# Designing a minibinder against a Bacteroidaceae HU protein

The surface this binder covers on its target, an HU family DNA-binding protein from Bacteroidaceae, runs from two helices and their connecting loop, across several strands, to a loop and short helix later in the chain. It is largely hydrophobic, with some charged and polar residues. The binder has 86 residues and four helices.

Target sequence: MAFYKKAYNPKTSVYYPRAITIGSPVNTDQIAEALADRSTVTKTDVKAVLTEMADVMSQYMAQGKSVKLEGLGSFRLGLNTKGVANEEDFDFQTQLQHVKVNFTPETTYPASTGAATRSMVSNNIEWIEFDKTQPDDTGEAVTPPEGNEEENPYG

Starting binder: SDEERDELYERIARVAERLARRLPRRARRVVRRAARRYRRSRRAGSSLRRRALDALKVLIAYLMSVLAFNGGSFSRAVDEFVRALD

Modelled complex:
């Protein structure tokens, strides 16, 4: 299951759901091992293996995890949502327009592009509000260094 | 056969690097690094399983890089790669 929290955008004065990631990123070694466990790579199976890669990545992201390519960045679920002015009107189901995949570049040098793709979104993701964040929980495990405003839930 | 699989893994590395020329420099670098790791394991005489894992990592590096910058259909990127292997 994937996770969201209630967020507030002070520039637009709206409340909106924002996807979050929990736990350690999944790396390419983990993906390669999962694929090798499913099949042996042969000439007749290359297309099947590549298709299964999409399923493996989408399943990890549907569990609230990011998928990392070292040297480039990471993929995670993102949400296109409608904002509401009053917190009392917050409702995940009516505010959600669609789920997408966001790419976050590694921040040690300027990234010229970040792309969202919907082709990697699992069907029937179960979304749960992450309301276990209490005093002392930072929630910053998914937040990049300061000065980056790439996380924008509006499409 | 083992020879057929070994030829396939080398071809995967070559095709991935060729197609990666159309990607931004950072992505090309990541794909090239994965391909070099595969070639090192091949030259070292590593097991077929190790070489298969390293070839898979070349595939993963390429396709994740395409997804990062093209924003297009994953299925189209897969089809293009499979066609280039032929």
């Amino acid at each position: 299951m994937a996770f969201y929290k209630k967020a507030y955008n002070p520039k637009t004065s709206v409340y909106y759901p924002r996807a979050i990631t929990i736990g350690s990123p999944v790396n390419t070694d983990q993906i390669a091992e999962a694929l090798a466990d499913r099949s042996t790579v042969t000439k007749t199976d290359v297309k099947a293996v590549l298709t299964e890669m999409a399923d493996v990545m989408s399943q990890y992201m549907a569990q609230g995890k990011s998928v990392k390519l070292e040297g480039l960045g990471s993929f995670r679920l993102g949400l296109n949502t409608k904002g509401v002015a009053n917190e009392e009107d917050f409702d995940f189901q009516t505010q959600l327009q669609h789920v997408k995949v966001n790419f976050t570049p590694e921040t040690t040098y300027p990234a010229s592009t970040g792309a969202a793709t919907r082709s990697m979104v699992s069907n029937n993701i179960e979304w749960i509000e992450f309301d276990k964040t209490q005093p002392d929980d930072t929630g910053e495990a998914v937040t990049p260094p300061e000065g980056n405003e790439e996380e924008n839930p509006y499409g | 056969s083992d020879e057929e699989r070994d030829e396939l893994y080398e071809r995967i590395a070559r095709v991935a690097e060729r197609l990666a020329r159309r990607l931004p420099r950072r992505a090309r670098r990541v794909v090239r690094r994965a391909a070099r790791r595969y070639r090192r394991s091949r030259r070292a005489g590593s097991s077929l399983r190790r070489r298969a894992l390293d070839a898979l990592k070349v595939l993963i590096a390429y396709l994740m890089s395409v997804l990062a910058f093209n924003g297009g259909s994953f299925s189209r990127a897969v089809d293009e790669f499979v066609r280039a292997l032929d």

All structures and outcomes here are computed predictions of the interface, not measurements. Each candidate is built from, and compared with, the best design so far, called the incumbent. Replacements are always in the binder.

## Helix 3 and its flanking helices

The first candidate is V30A/K57P. Binder V30 rests on target L69 and G71, and binder K57 forms a salt bridge with target D29. Relative to the incumbent, the pair makes the predicted interaction weaker. A30 reaches only target L69, and P57 trades the salt bridge for contact with target A32. Proline also lacks the backbone NH that a helix needs, so it may distort helix 3.

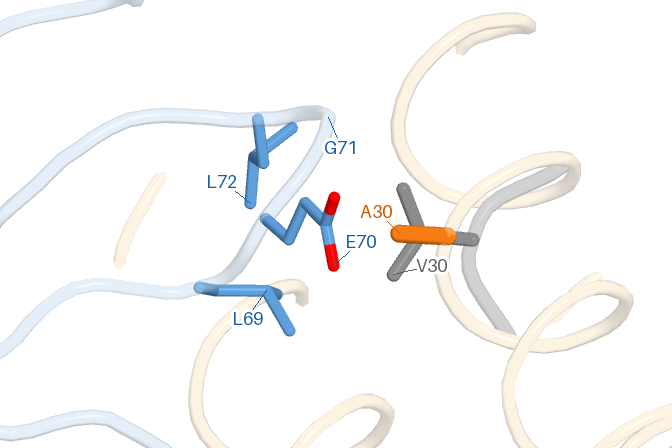
V30A beside target L69, E70, G71 and L72, with the old side chain gray, the new one orange and target residues blue. In every panel, a dashed line is a polar contact in that particular model; the text goes by what most predictions agree on, which may be fewer bonds.

In S65R/D79L, binder S65 only grazes target L69 and L72, while binder D79 pairs with target K47. The candidate produces much looser predicted binding, and the binder cannot be placed reliably. Putting a charge beside leucines and removing a salt bridge are both plausible causes.

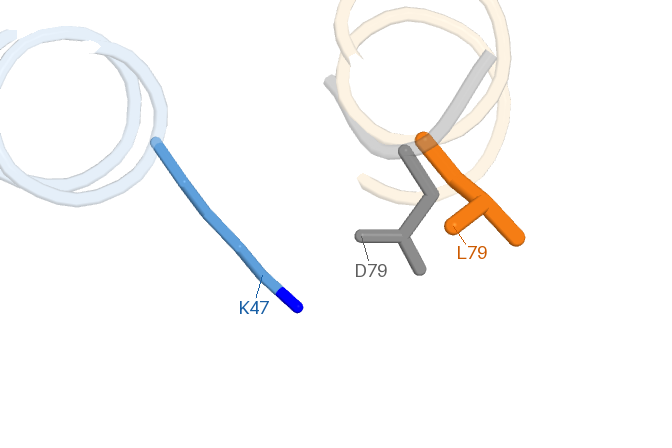
D79L near target K47, overlaid on the incumbent's pose.

L59R/I60T changes two neighbors on helix 3: L59 touches target L50, and I60 sits among target T28, I31, A32 and M53. The pair may render the binder far less potent at binding, according to the prediction. Again no dependable pose emerges, probably because charged and polar groups are costly to bury on this greasy surface.

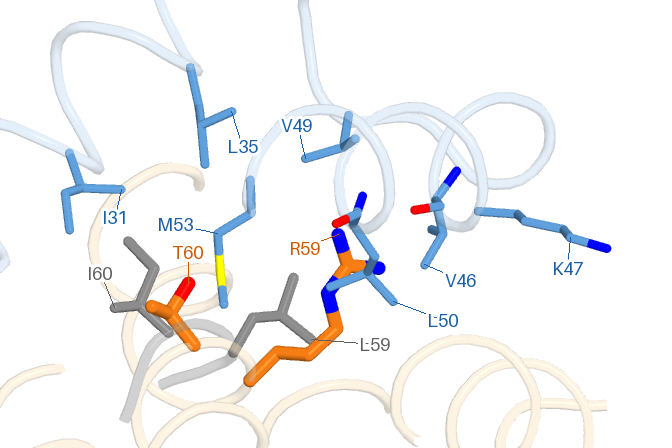
I60T and L59R, overlaid on the incumbent's pose, with target I31, L35, V46, K47, V49, L50 and M53.

Next comes L56Y/A68V. Binder L56 lies against target A32, L35, A36 and V41, and binder A68 against target F103. The modelled interaction becomes much weaker. Y56 adds target V49 and V68 adds target F75, but binder Y9 loses its hydrogen bond to the backbone of target V41. The larger side chains may be crowding sites that were already filled.

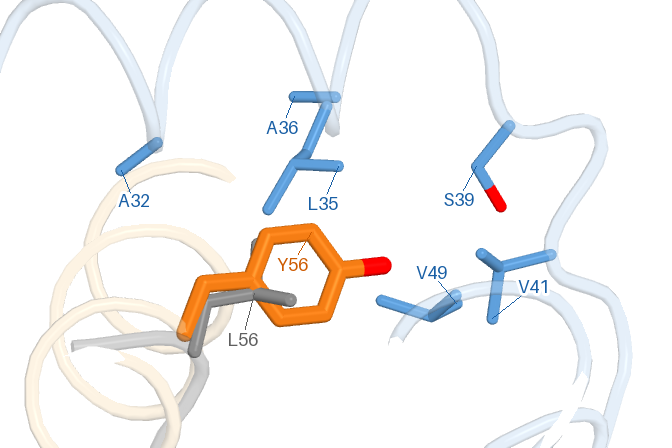
L56Y among target A32, L35, A36, S39, V41 and V49.

With L63R/F69M, the outgoing L63 contacts target L50 and M53, and F69 contacts target L72 and T113. Predicted binding is far looser. R63 keeps only target M53, and M69 just brushes target T113. Charge on the hydrophobic face and the loss of a broad aromatic ring could each contribute.

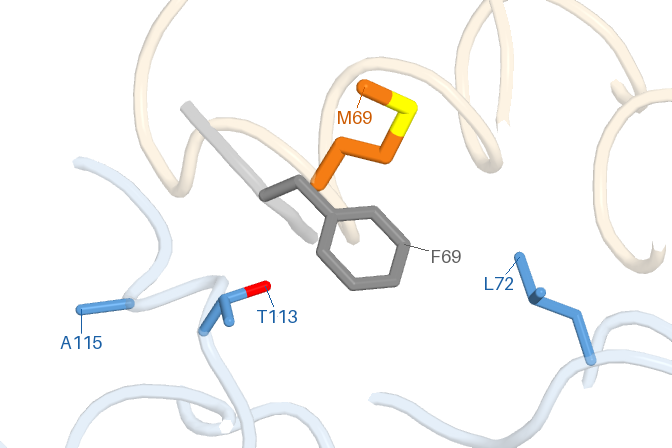
F69M near target L72, T113 and A115.

## Around the target's V41 loop

A52K/S65V replaces binder A52, which has no consistent target contact, and S65, which grazes target L69 and L72. The binder is predicted to become more potent, and this candidate is the new incumbent. K52 hydrogen-bonds to the backbone of target A36 and S39 and lies along A36 and V41, while V65 settles on target L72. Lysine probably suits the exposed carbonyls at the helix end, and valine its leucine neighbor, though their contributions cannot be separated.

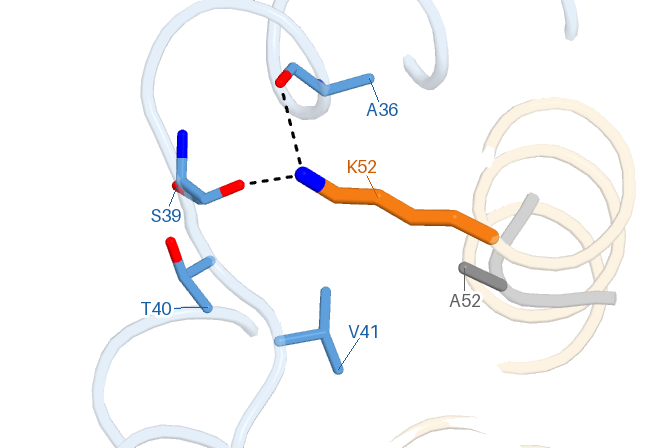
A52K beside target A36, S39, T40 and V41.

In L8F/A61L, binder L8 covers target V41, T42, K43 and V46, and binder A61 touches target L69. The pair makes the computed interaction much weaker. F8 keeps the same partners, but L61 meets target T28 instead, and binder V30 slips off target L69 and G71. Extra bulk at position 61 may disturb the local fit.

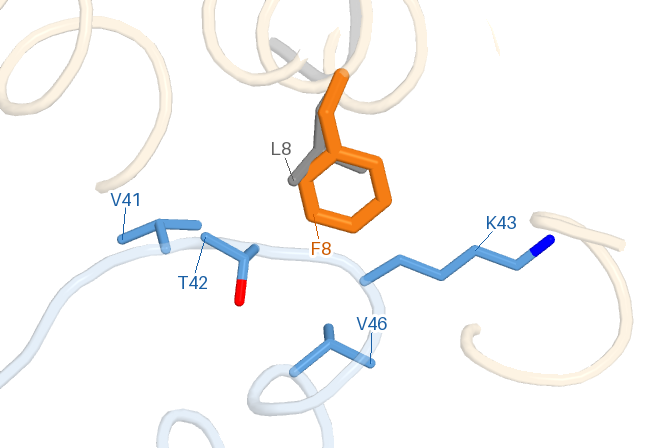
L8F against target V41, T42, K43 and V46.

L8F/R76E makes the same replacement at position 8 and also changes binder R76, which has no regular partner on the target. It produces tighter predicted binding and becomes the incumbent. F8 touches target V41, T42 and K43, E76 stays uninvolved, and binder G72 gains a backbone hydrogen bond with target A116. These contacts do not show which replacement helps, but the result points to A61L as the likelier problem in the previous candidate.

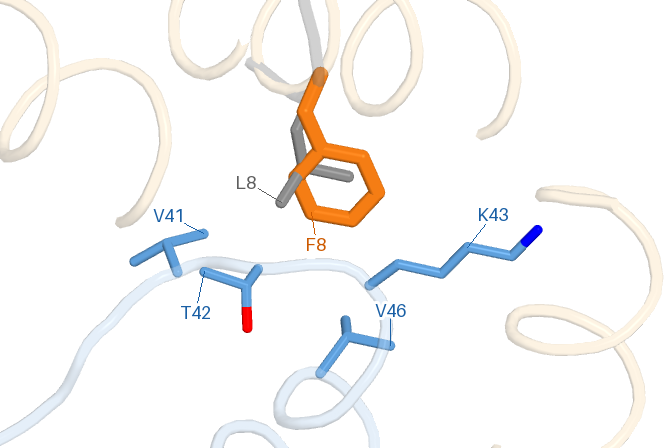
L8F with target V41, T42, K43 and V46.

K52R/I60V alters the lysine bonded to the backbone of target A36 and S39, and the isoleucine among target T28, I31, A32 and M53. Predicted potency falls sharply. R52 holds none of the lysine's contacts, and V60 loses target T28. Positive charge alone seems insufficient at position 52, and the shorter valine may underfill its site.

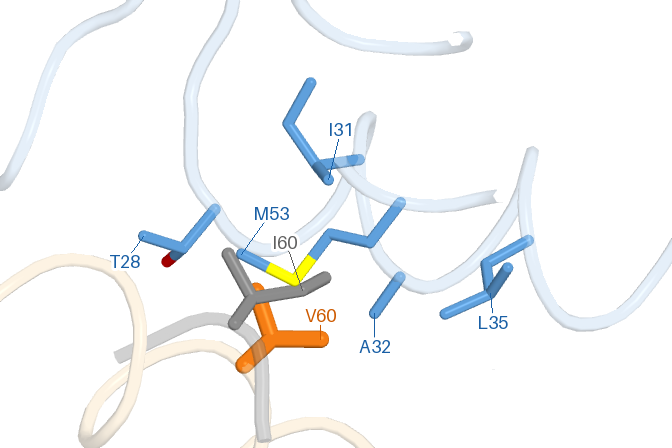
I60V among target T28, I31, A32, L35 and M53.

In F8I/L85S, binder F8 starts on target V41, T42 and K43, and binder L85 on target V46. The predicted interaction is weaker. I8 no longer reaches target V41 and S85 lets go of the target, so the likely cost is reduced hydrophobic cover of this patch.

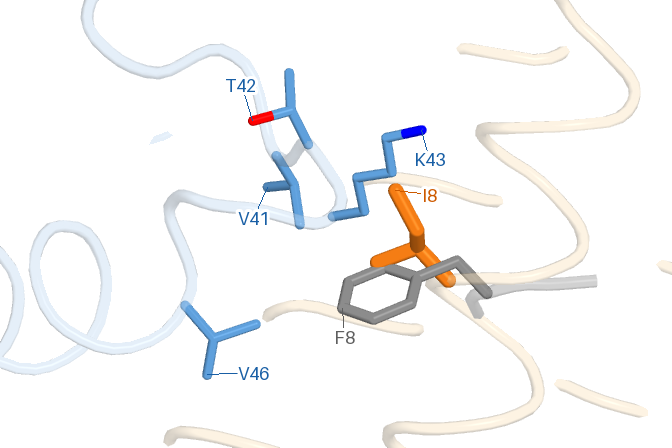
F8I beside target V41, T42, K43 and V46.

## The target's G71 turn and central hydrophobic face

R33E/I60V changes binder R33, in faint contact with target E70 and G71, along with I60 in its site between target T28, I31, A32 and M53. Computed binding is looser. V60 keeps all those partners this time, but E33 makes no lasting contact and binder V30 leaves target L69 and G71. Repulsion between binder E33 and target E70 is one possibility, and a less snug valine is another.

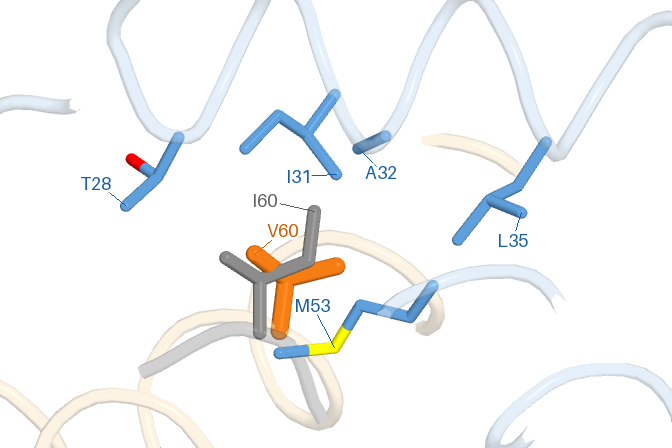
I60V with target T28, I31, A32, L35 and M53.

R26E/L59V replaces an arginine that hydrogen-bonds to target T107 and the G71 backbone and leans on target Y109, plus a leucine spanning target V46, L50 and M53. The binder is expected to be far less potent. E26 loses that whole network, and V59 retains only target L50. Glutamate cannot donate the hydrogen bonds that arginine does, and valine probably lacks the reach of leucine.

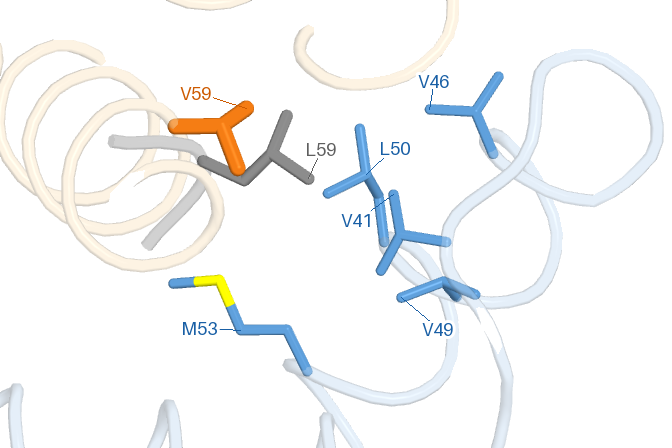
L59V near target V41, V46, V49, L50 and M53.

## Helix 4 and the neighboring patches

In N70D/D86N, binder N70 skims target S112 and A116, and binder D86 forms a salt bridge with target K43. The pair makes the predicted interaction neither appreciably stronger nor weaker, so the incumbent stays. D70 has no stable partner and N86 only brushes target K43. This salt bridge at the chain's end is probably worth little.

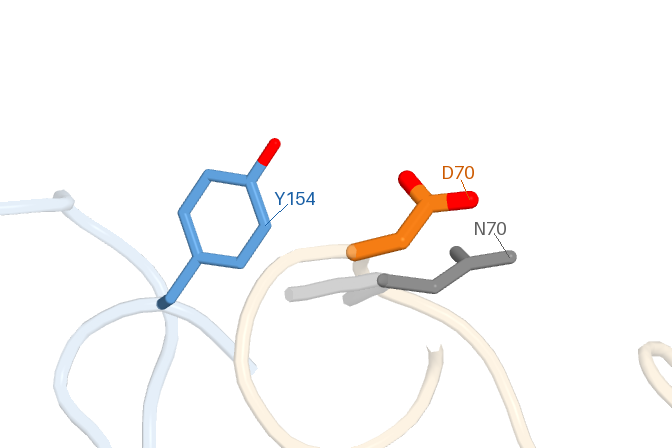
N70D shown with target Y154.

L63F/F74W enlarges binder L63, now against target M53 and A54, and binder F74, against target A54 and A116. It produces tighter predicted binding and takes over as incumbent. F63 shifts to target L50, while W74 keeps both partners and adds target S119 and M120. The larger indole plausibly bridges the two target helices better, although F63 may share the credit.

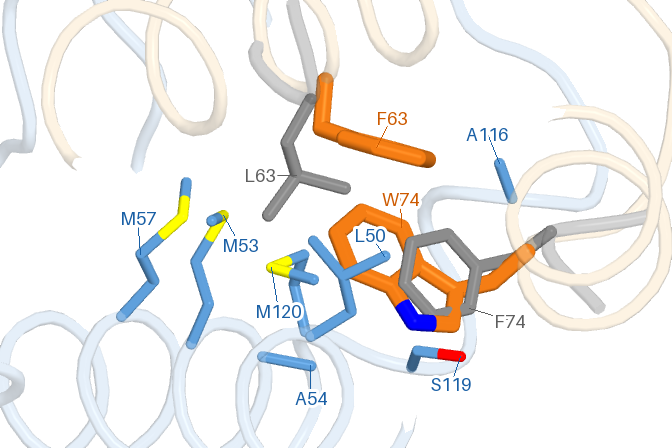
F74W and L63F with target L50, M53, A54, M57, A116, S119 and M120.

F8L/W74F restores two starting residues, replacing F8 on target V41, T42, K43 and V46, and W74 on target A54, A116, S119 and M120. The binder is predicted to be less potent. L8 misses target V46, and F74 retreats to target M53 and A54. This suggests that at least one of the larger aromatics is useful.

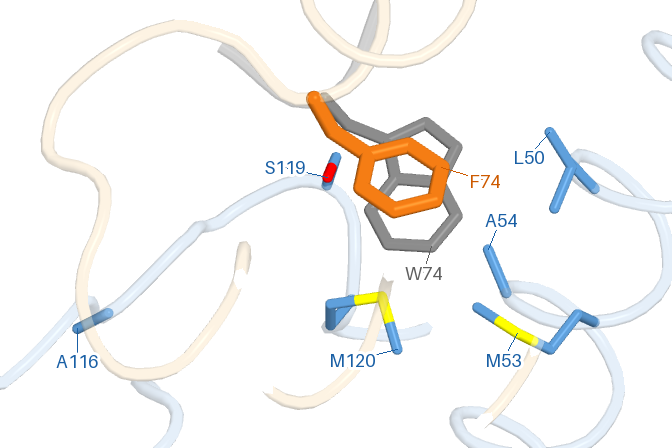
W74F beside target L50, M53, A54, A116, S119 and M120.

F8Y/I60V changes the same F8, over target V41, T42, K43 and V46, and I60, whose partners now include target L35. The modelled interaction is much weaker. Y8 keeps only target V46, and V60 loses target L35. The added hydroxyl may push the ring out of place. I60V has now appeared in three poorer candidates, though never alone.

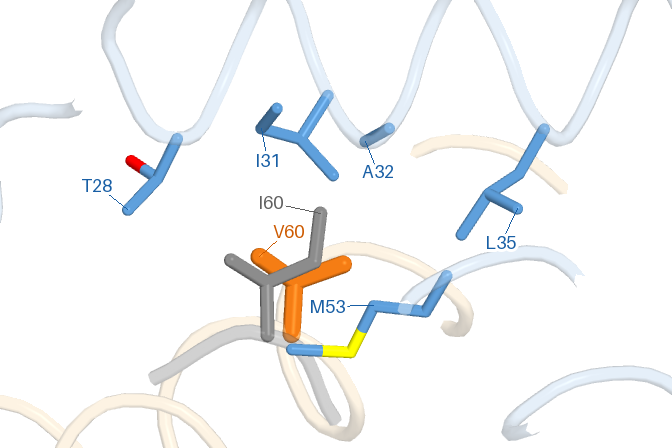
I60V surrounded by target T28, I31, A32, L35 and M53.

## The whole interface

The best design carries L8F/A52K/L63F/S65V/F74W/R76E. It is predicted to bind far better than the starting binder, with a confidently modelled interface.

Final binder: SDEERDEFYERIARVAERLARRLPRRARRVVRRAARRYRRSRRAGSSLRRRKLDALKVLIAYFMVVLAFNGGSWSEAVDEFVRALD

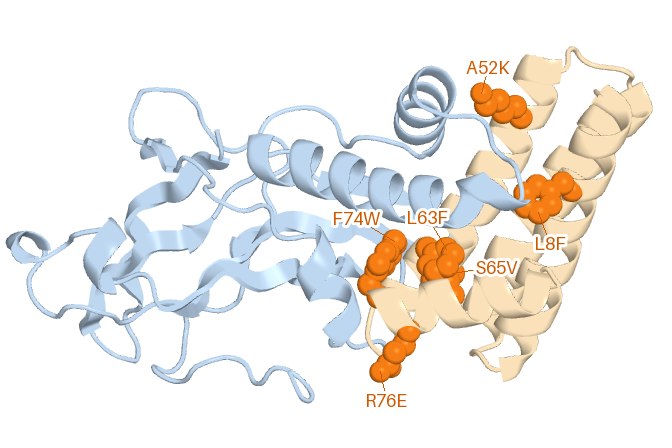
The final complex, with the target pale blue, the binder pale orange and side chains that differ from the start as orange spheres.

The predictions favor a continuous hydrophobic face on helix 3. Binder L56, L59, I60 and F63 cover the target's helices around L35 and L50, while M64, V65, L67, A68 and F69 cover the strands and nearby residues, including target L69, L72, F75 and F103. Large aromatics appear to suit the flanks, with binder F8 over the target's V41 loop and W74 between target A54 and M120.

At the rim, the favored design offers hydrogen-bond donors to the target backbone, from binder K52 to A36 and S39 and from binder R26 to G71. Binder R49, K57 and D79 meet opposite charges at target E33 and D37, D29, and K47, respectively.

Since every candidate changes two residues, the warnings are inferences. The predictions argue against charge at binder positions 59, 63 and 65, smaller side chains at 59 and 60, extra bulk at 56, 61 and 68, and proline within helix 3. They also disfavor acids at 26 and 33, and swapping K52 for arginine or F8 for tyrosine, however conservative those replacements look.